Biochemist: The target is an SMc04008-like domain-containing protein, possibly a single domain of it: MDDATRTELEAAAFRAMRDHLRARTDVQNIDMMNLAGFCRNCLSRWYQEAAEARGVPMDKETARELVYGEPYDQWRAKHQTEASDAQKAAFARSHAEH

The starting nanobody is: EVQLLESGGGEVQPGGSLRLSCAASGFTFSSYIMSWYRQAPGKQREWVSTIRDDGKIKYAESVKGRFTISRDNAKNTLYLQMSSLRAEDTAVYYCAAASVDYRTGTYKAYWGQGTLVTVKP

In silico complex, binder last:
């Protein structure tokens, strides 16, 4: 498998993951952080960092919009809930020894 | 053809002011996200400020309170008013334009040629 084909396959897998996360509006970013150590905003940051490394101008808000599929403030207003004490405690435990 | 042409660079004393302009052509200016970036000698290009098509503005922390970004959609021109300039602001400043179609995921992005700003030591 050549590099160009591998890149296309990885991009297709990313788009599938992105679209899945867009559909799972019941899953909060803090839940993802507690479970897997990354969230939608981490994907946005990685996207922006890859853009910068390749000389593509992309600001943080644009990178979020590419991942979320809408302006981030709109997504937050519709779907993000305040973190519970249990979620905050889990987050503190998962990051206490790193 | 897309063109972004910066102007207004030059030498200035510490504490001084400059106004950069970026004349845009070849695209619908009012629908594009416009940004300033800068690159100091030997360093990676860094983001400075963005003004979006809906008017939302953001600044890098290093320039907040000193730089003001604005756009004039009737003149297809982006501006950066720089004040309280410091030696670390010495860089080539680049205009950038970007457009995203969220439905298709298409992203278009363009750089200008750059204009040099030198703040004397």
């Amino acid at each position: 498998m050549d590099d160009a084909t591998r890149t296309e396959l990885e991009a297709a897998a990313f788009r599938a993951m992105r679209d899945h996360l867009r559909a799972r509006t019941d899953v909060q970013n803090i839940d993802m952080m507690n479970l897997a150590g990354f969230c939608r905003n981490c994907l946005s940051r990685w996207y922006q960092e890859a853009a910068e490394a390749r000389g593509v101008p992309m600001d943080k808000e644009t990178a979020r919009e590419l991942v979320y599929g809408e302006p981030y403030d709109q997504w937050r207003a519709k779907h993000q809930t305040e973190a519970s004490d249990a979620q905050k405690a889990a987050f503190a435990r998962s990051h206490a020894e790193h | 053809e897309v063109q972004l042409l910066e102007s207004g660079g030059g030498e200035v004393q510490p504490g001084g002011s400059l106004r950069l302009s970026c004349a845009a052509s070849g695209f619908t200016f009012s629908s594009y996200i416009m940004s300033w970036y800068r690159q100091a000698p030997g360093k990676q290009r860094e983001w400075v400020s963005t003004i979006r098509d809906d008017g939302k503005i953001k600044y890098a922390e290093s320039v907040k309170g000193r730089f003001t970004i604005s756009r004039d959609n009737a003149k297809n021109t982006l501006y950066l008013q720089m004040s309280s300039l410091r030696a670390e602001d010495t860089a080539v400043y680049y205009c950038a334009a970007a457009s995203v179609d969220y439905r298709t995921g298409t992203y278009k992005a363009y750089w200008g040629q750059g204009t040099l700003v030198t703040v004397k030591p």

How does it sit?

Structural biologist: All structures here, and all verdicts on binding, are computed rather than measured. Numbering runs sequentially along each chain. Binder Y37, A96, A109 and W111 gather around target loop residue P57, with binder Y107 alongside. Binder R52 and Y102 reach a target helix at E65.

Biochemist: Each trial changes the binder and is compared with the reference, the best design so far. What does R52T/Y102N do?

Structural biologist: R52, in CDR2, forms salt bridges with target D59 and E65 and a hydrogen bond with T62. Y102, in CDR3, lies against and hydrogen-bonds to E65. The modelled interaction gets weaker. No reliable pose emerges; lost charge pairing may contribute, but neither change is isolated.

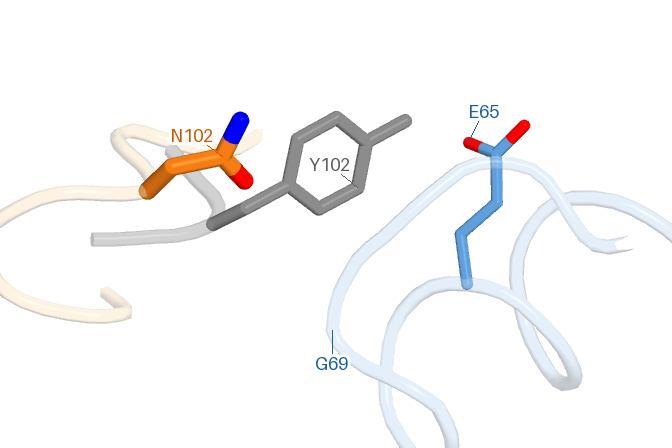
Y102N, overlaid on the earlier pose, with the old side chain gray, the new one orange, and target E65 and G69 blue. In every panel, a dashed line is a polar contact in that particular model; the description keeps to bonds found in a majority of the models.

Biochemist: And Y102S/A109R?

Structural biologist: Y102 contacts target E65, while A109, also in CDR3, rests on P57. This variant is less likely to bind, by the model. Its placement is uncertain, though arginine could crowd the proline.

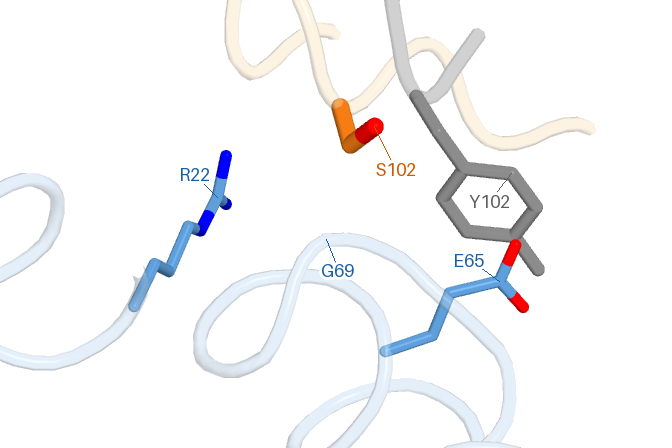
Y102S with target R22, E65 and G69.

Biochemist: What about Y102S alone?

Structural biologist: Replacing only that tyrosine at target E65 strengthens the modelled interaction, making this the reference. Serine still hydrogen-bonds to E65 and also touches G69. The backbones of binder S102 and R103 bond to target R22, that of binder T104 bonds to R18, and binder Y107 reaches L66. A smaller residue probably lets the loop settle closer. This also implicates A109R in the previous trial.

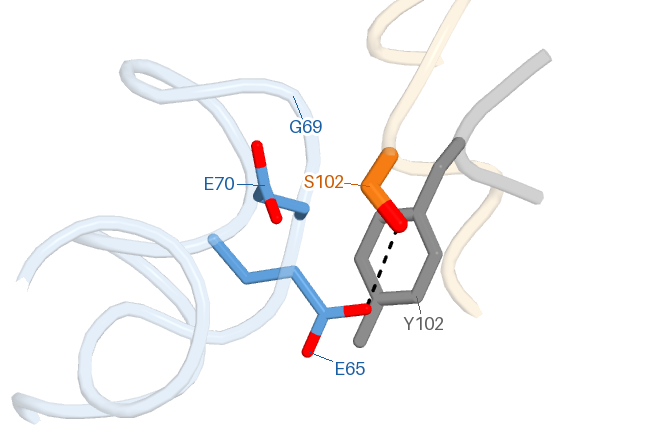
Y102S with target E65, G69 and E70.

Biochemist: How does D54S/Y110W fare?

Structural biologist: D54, in CDR2, has no persistent target contact, and Y110, in CDR3, only grazes target P57. By the model, binding becomes more likely, and both changes are kept. Their contacts stay the same, but binder K56 gains a salt bridge to target D73. Removing the nearby aspartate may free that lysine, although either change could be responsible.

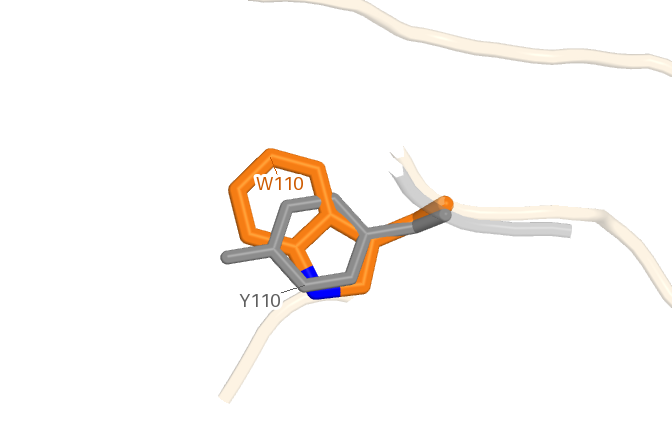
Y110W, with no target residue close enough to draw.

Biochemist: And V100L?

Structural biologist: V100, in CDR3, sits against target E65 and L66. The modelled interaction gets stronger, so leucine joins the reference. It touches the same residues, perhaps filling the space better with its longer nonpolar side chain. Binder S102 trades its hydrogen bond to E65 for one to the target's G69 backbone. Binder T50 loses a bond to target D59, and binder Y107 loses contact with L66.

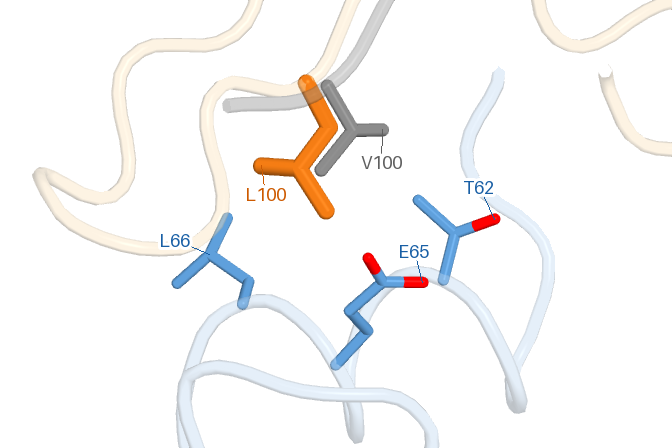
V100L with target T62, E65 and L66.

Biochemist: What happens with R103K/Y107H?

Structural biologist: Both are in CDR3. The R103 backbone bonds to target R22, while Y107 covers target V56, M58 and T62 and hydrogen-bonds to the P57 backbone. Predicted binding weakens. Lysine preserves the backbone bond, but histidine retains only M58, suggesting that the smaller, more polar ring covers this patch poorly.

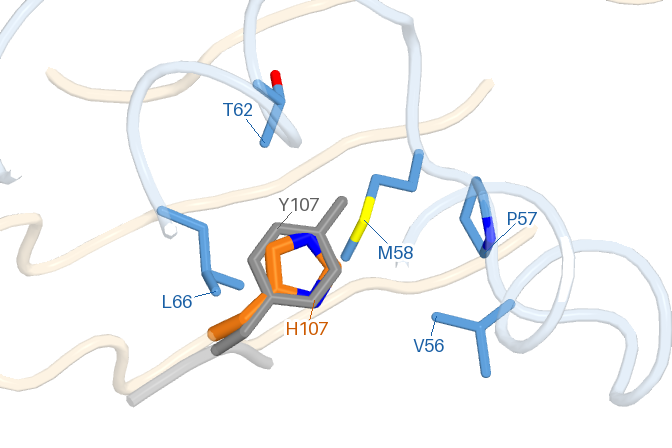
Y107H with target V56, P57, M58, T62 and L66.

Biochemist: And Y107R?

Structural biologist: It replaces the same tyrosine spanning the target's loop and helix. The design is far less likely to bind, by the model, and cannot be placed reliably. A flexible, charged side chain probably suits this largely nonpolar patch badly.

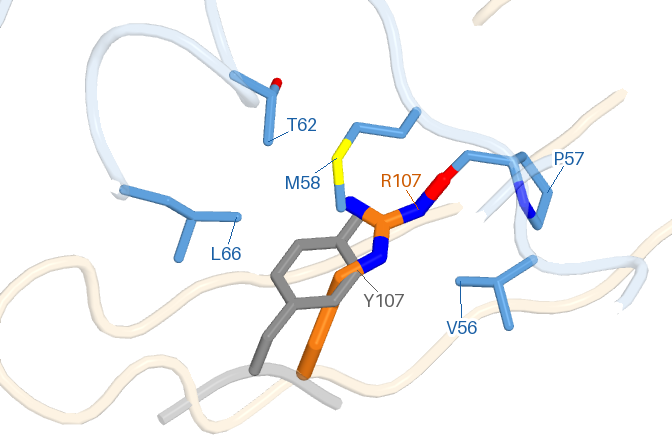
Y107R with target V56, P57, M58, T62 and L66.

Biochemist: What about Y107V?

Structural biologist: Again the ring over target V56, M58 and T62 goes, and the modelled interaction gets weaker. Valine reaches only M58. Binder L100 now touches T62, while binder R52 loses its bond there. Being nonpolar seems insufficient without tyrosine's reach and hydrogen bonding, so Y107 stays.

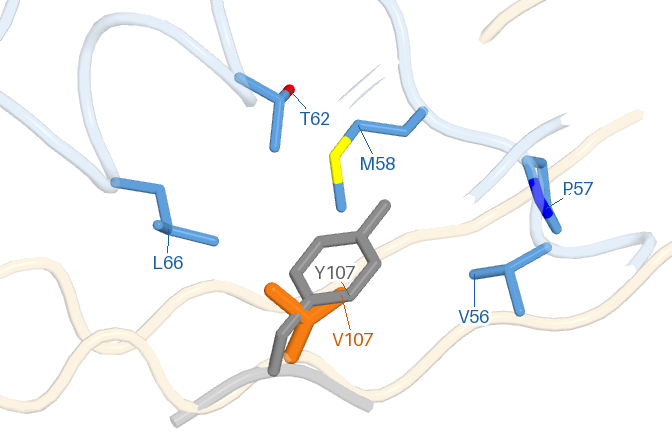
Y107V with target V56, P57, M58, T62 and L66.

Biochemist: How does S102T/W110Y compare?

Structural biologist: S102 contacts target R22, E65 and G69, and W110 brushes P57. The model makes binding less likely. Both replacements keep those contacts, but binder R103 loses its backbone bond to R22. Threonine's extra methyl might shift the loop, though the return to tyrosine could also matter.

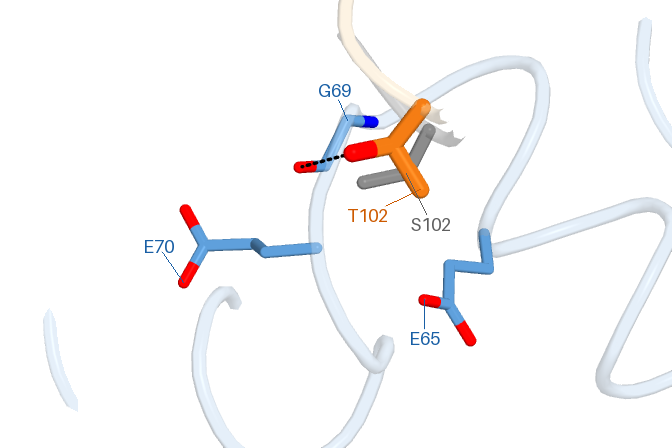
S102T with target E65, G69 and E70.

Biochemist: And K58E?

Structural biologist: Binder K58, in CDR2, leans on target E61. Predicted binding is about the same, and the reference keeps lysine. Glutamate still touches E61, bringing like charge near it and target D59, while binder T50 regains its hydrogen bond to D59. That bond, or exposure to water, may offset the repulsion.

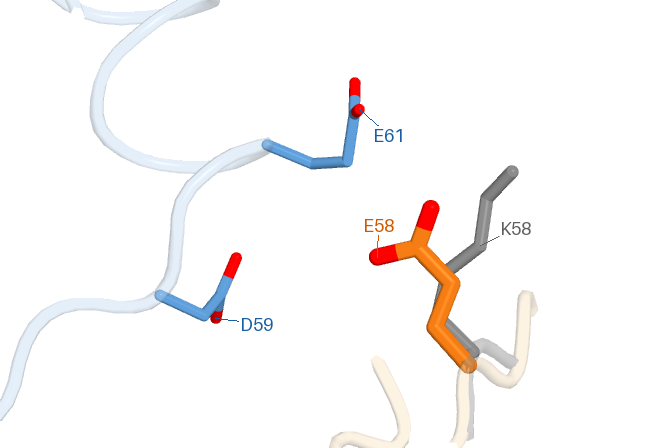
K58E with target D59 and E61.

Biochemist: What does I33T do?

Structural biologist: I33, in CDR1, only skims target T62. The modelled interaction weakens. Threonine makes no lasting contact, binder R52 loses its bond to T62, and binder K58 leaves target E61, although the T50 bond to target D59 returns. Isoleucine may help position its neighbours.

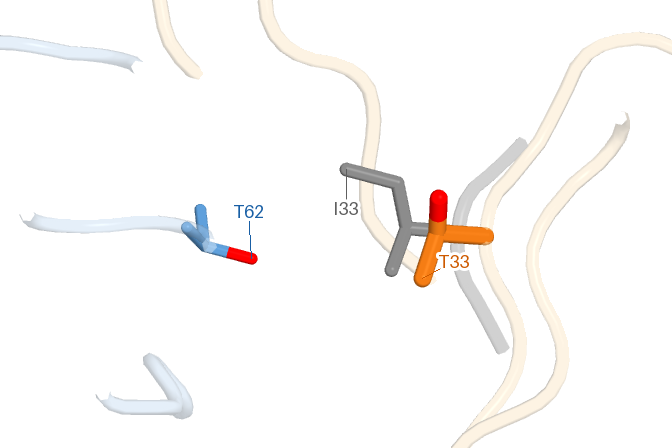
I33T with target T62.

Biochemist: And I33W/R52S?

Structural biologist: I33 grazes target T62, while R52 hydrogen-bonds to it and pairs with E65. The modelled interaction gets far weaker. Tryptophan only brushes T62 and E65, and serine has no steady partner. Binder T50 exchanges packing against target D59 for a hydrogen bond. Losing the salt bridge is a plausible cause, but the added bulk may contribute.

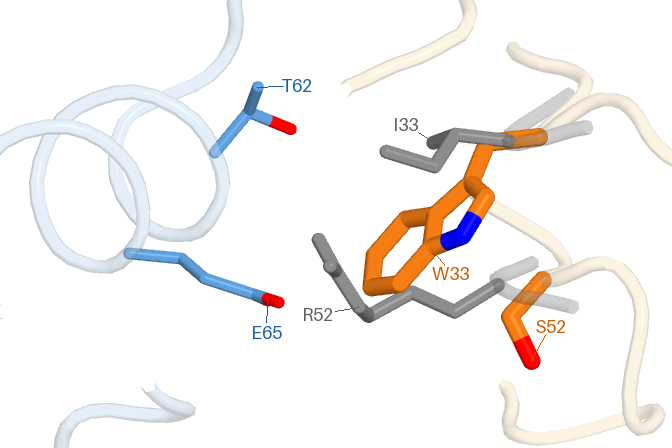
I33W/R52S with target T62 and E65.

Biochemist: What about T104F?

Structural biologist: T104, in CDR3, bonds through its backbone to target R18. Binding is less likely, by the model. That bond survives, and binder T50 gains one to target D59, so the contacts do not explain the result.

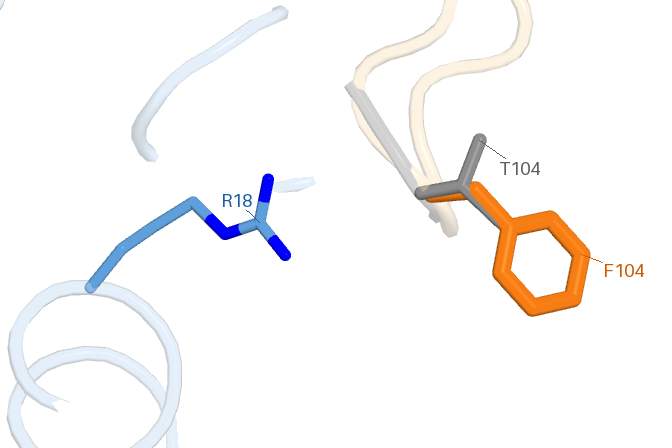
T104F with target R18.

Biochemist: How does I33L/R52T fare?

Structural biologist: These again replace the light contact with target T62 and the arginine holding T62 and E65. Predicted binding is far weaker, with no dependable pose. Every variant lacking R52 has fared worse, which suggests it matters, although it is never changed alone.

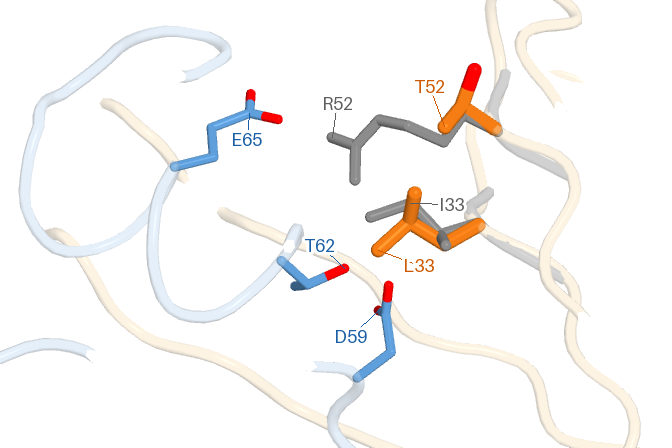
I33L/R52T, overlaid on the earlier pose, with target D59, T62 and E65.

Biochemist: And I33D?

Structural biologist: Here only the isoleucine beside target T62 changes. The modelled interaction gets weaker. Aspartate still grazes T62, but binder T50 and K58 lose their packing against target D59 and E61, respectively. As with threonine, a polar residue may support CDR2 less well.

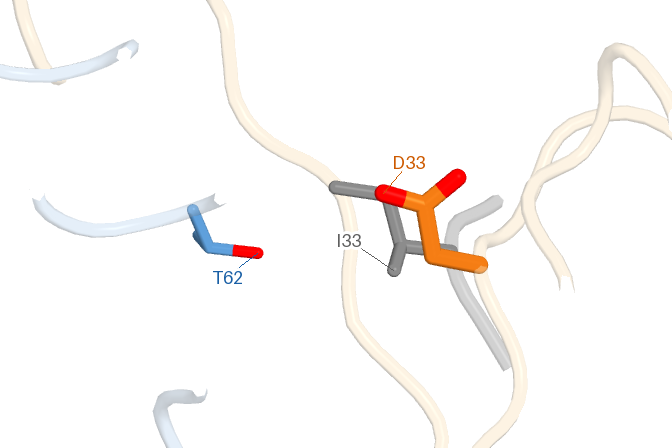
I33D with target T62.

Biochemist: What does K56H do?

Structural biologist: Binder K56, in CDR2, forms a salt bridge with target D73. The modelled interaction is essentially unchanged, and the reference stands. Histidine hardly reaches D73, so that bridge appears dispensable and is a doubtful explanation for the gain from D54S/Y110W.

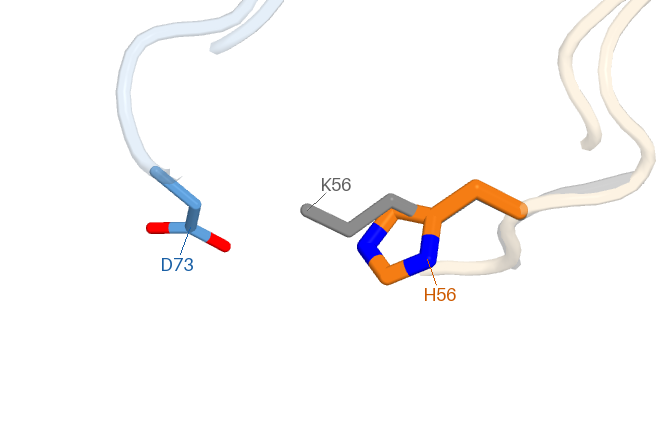
K56H with target D73.

Biochemist: Which design is best overall?

Structural biologist: The one carrying D54S/V100L/Y102S/Y110W: EVQLLESGGGEVQPGGSLRLSCAASGFTFSSYIMSWYRQAPGKQREWVSTIRDSGKIKYAESVKGRFTISRDNAKNTLYLQMSSLRAEDTAVYYCAAASLDSRTGTYKAWWGQGTLVTVKP

By the model, it is far more likely to bind than the starting design, and its interface is predicted with moderate confidence.

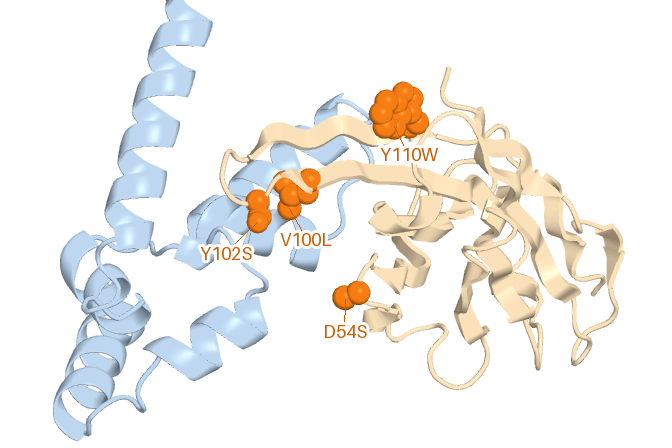
The final complex, with the target pale blue, the binder pale orange, and side chains that differ from the start as orange spheres.

Biochemist: So what does this target want from a binder?

Structural biologist: The predictions favor enclosing target P57 with aromatic Y37 and W111 and small A96 and A109, with tyrosine at binder position 107 spanning the neighbouring patch. Along the target helix, they favor arginine at binder position 52 for T62 and E65, leucine at 100 for E65 and L66, and isoleucine at 33, probably as support. A small serine at 102 appears to let the CDR3 backbone reach target R18 and R22. Binder S54 and W110 are favored as a pair, while positions 56 and 58 tolerate the changes tried.

The predictions argue against histidine, arginine or valine at 107, small polar residues at 33 and phenylalanine at 104. On evidence from paired changes, they also discourage arginine at 109 and giving up R52.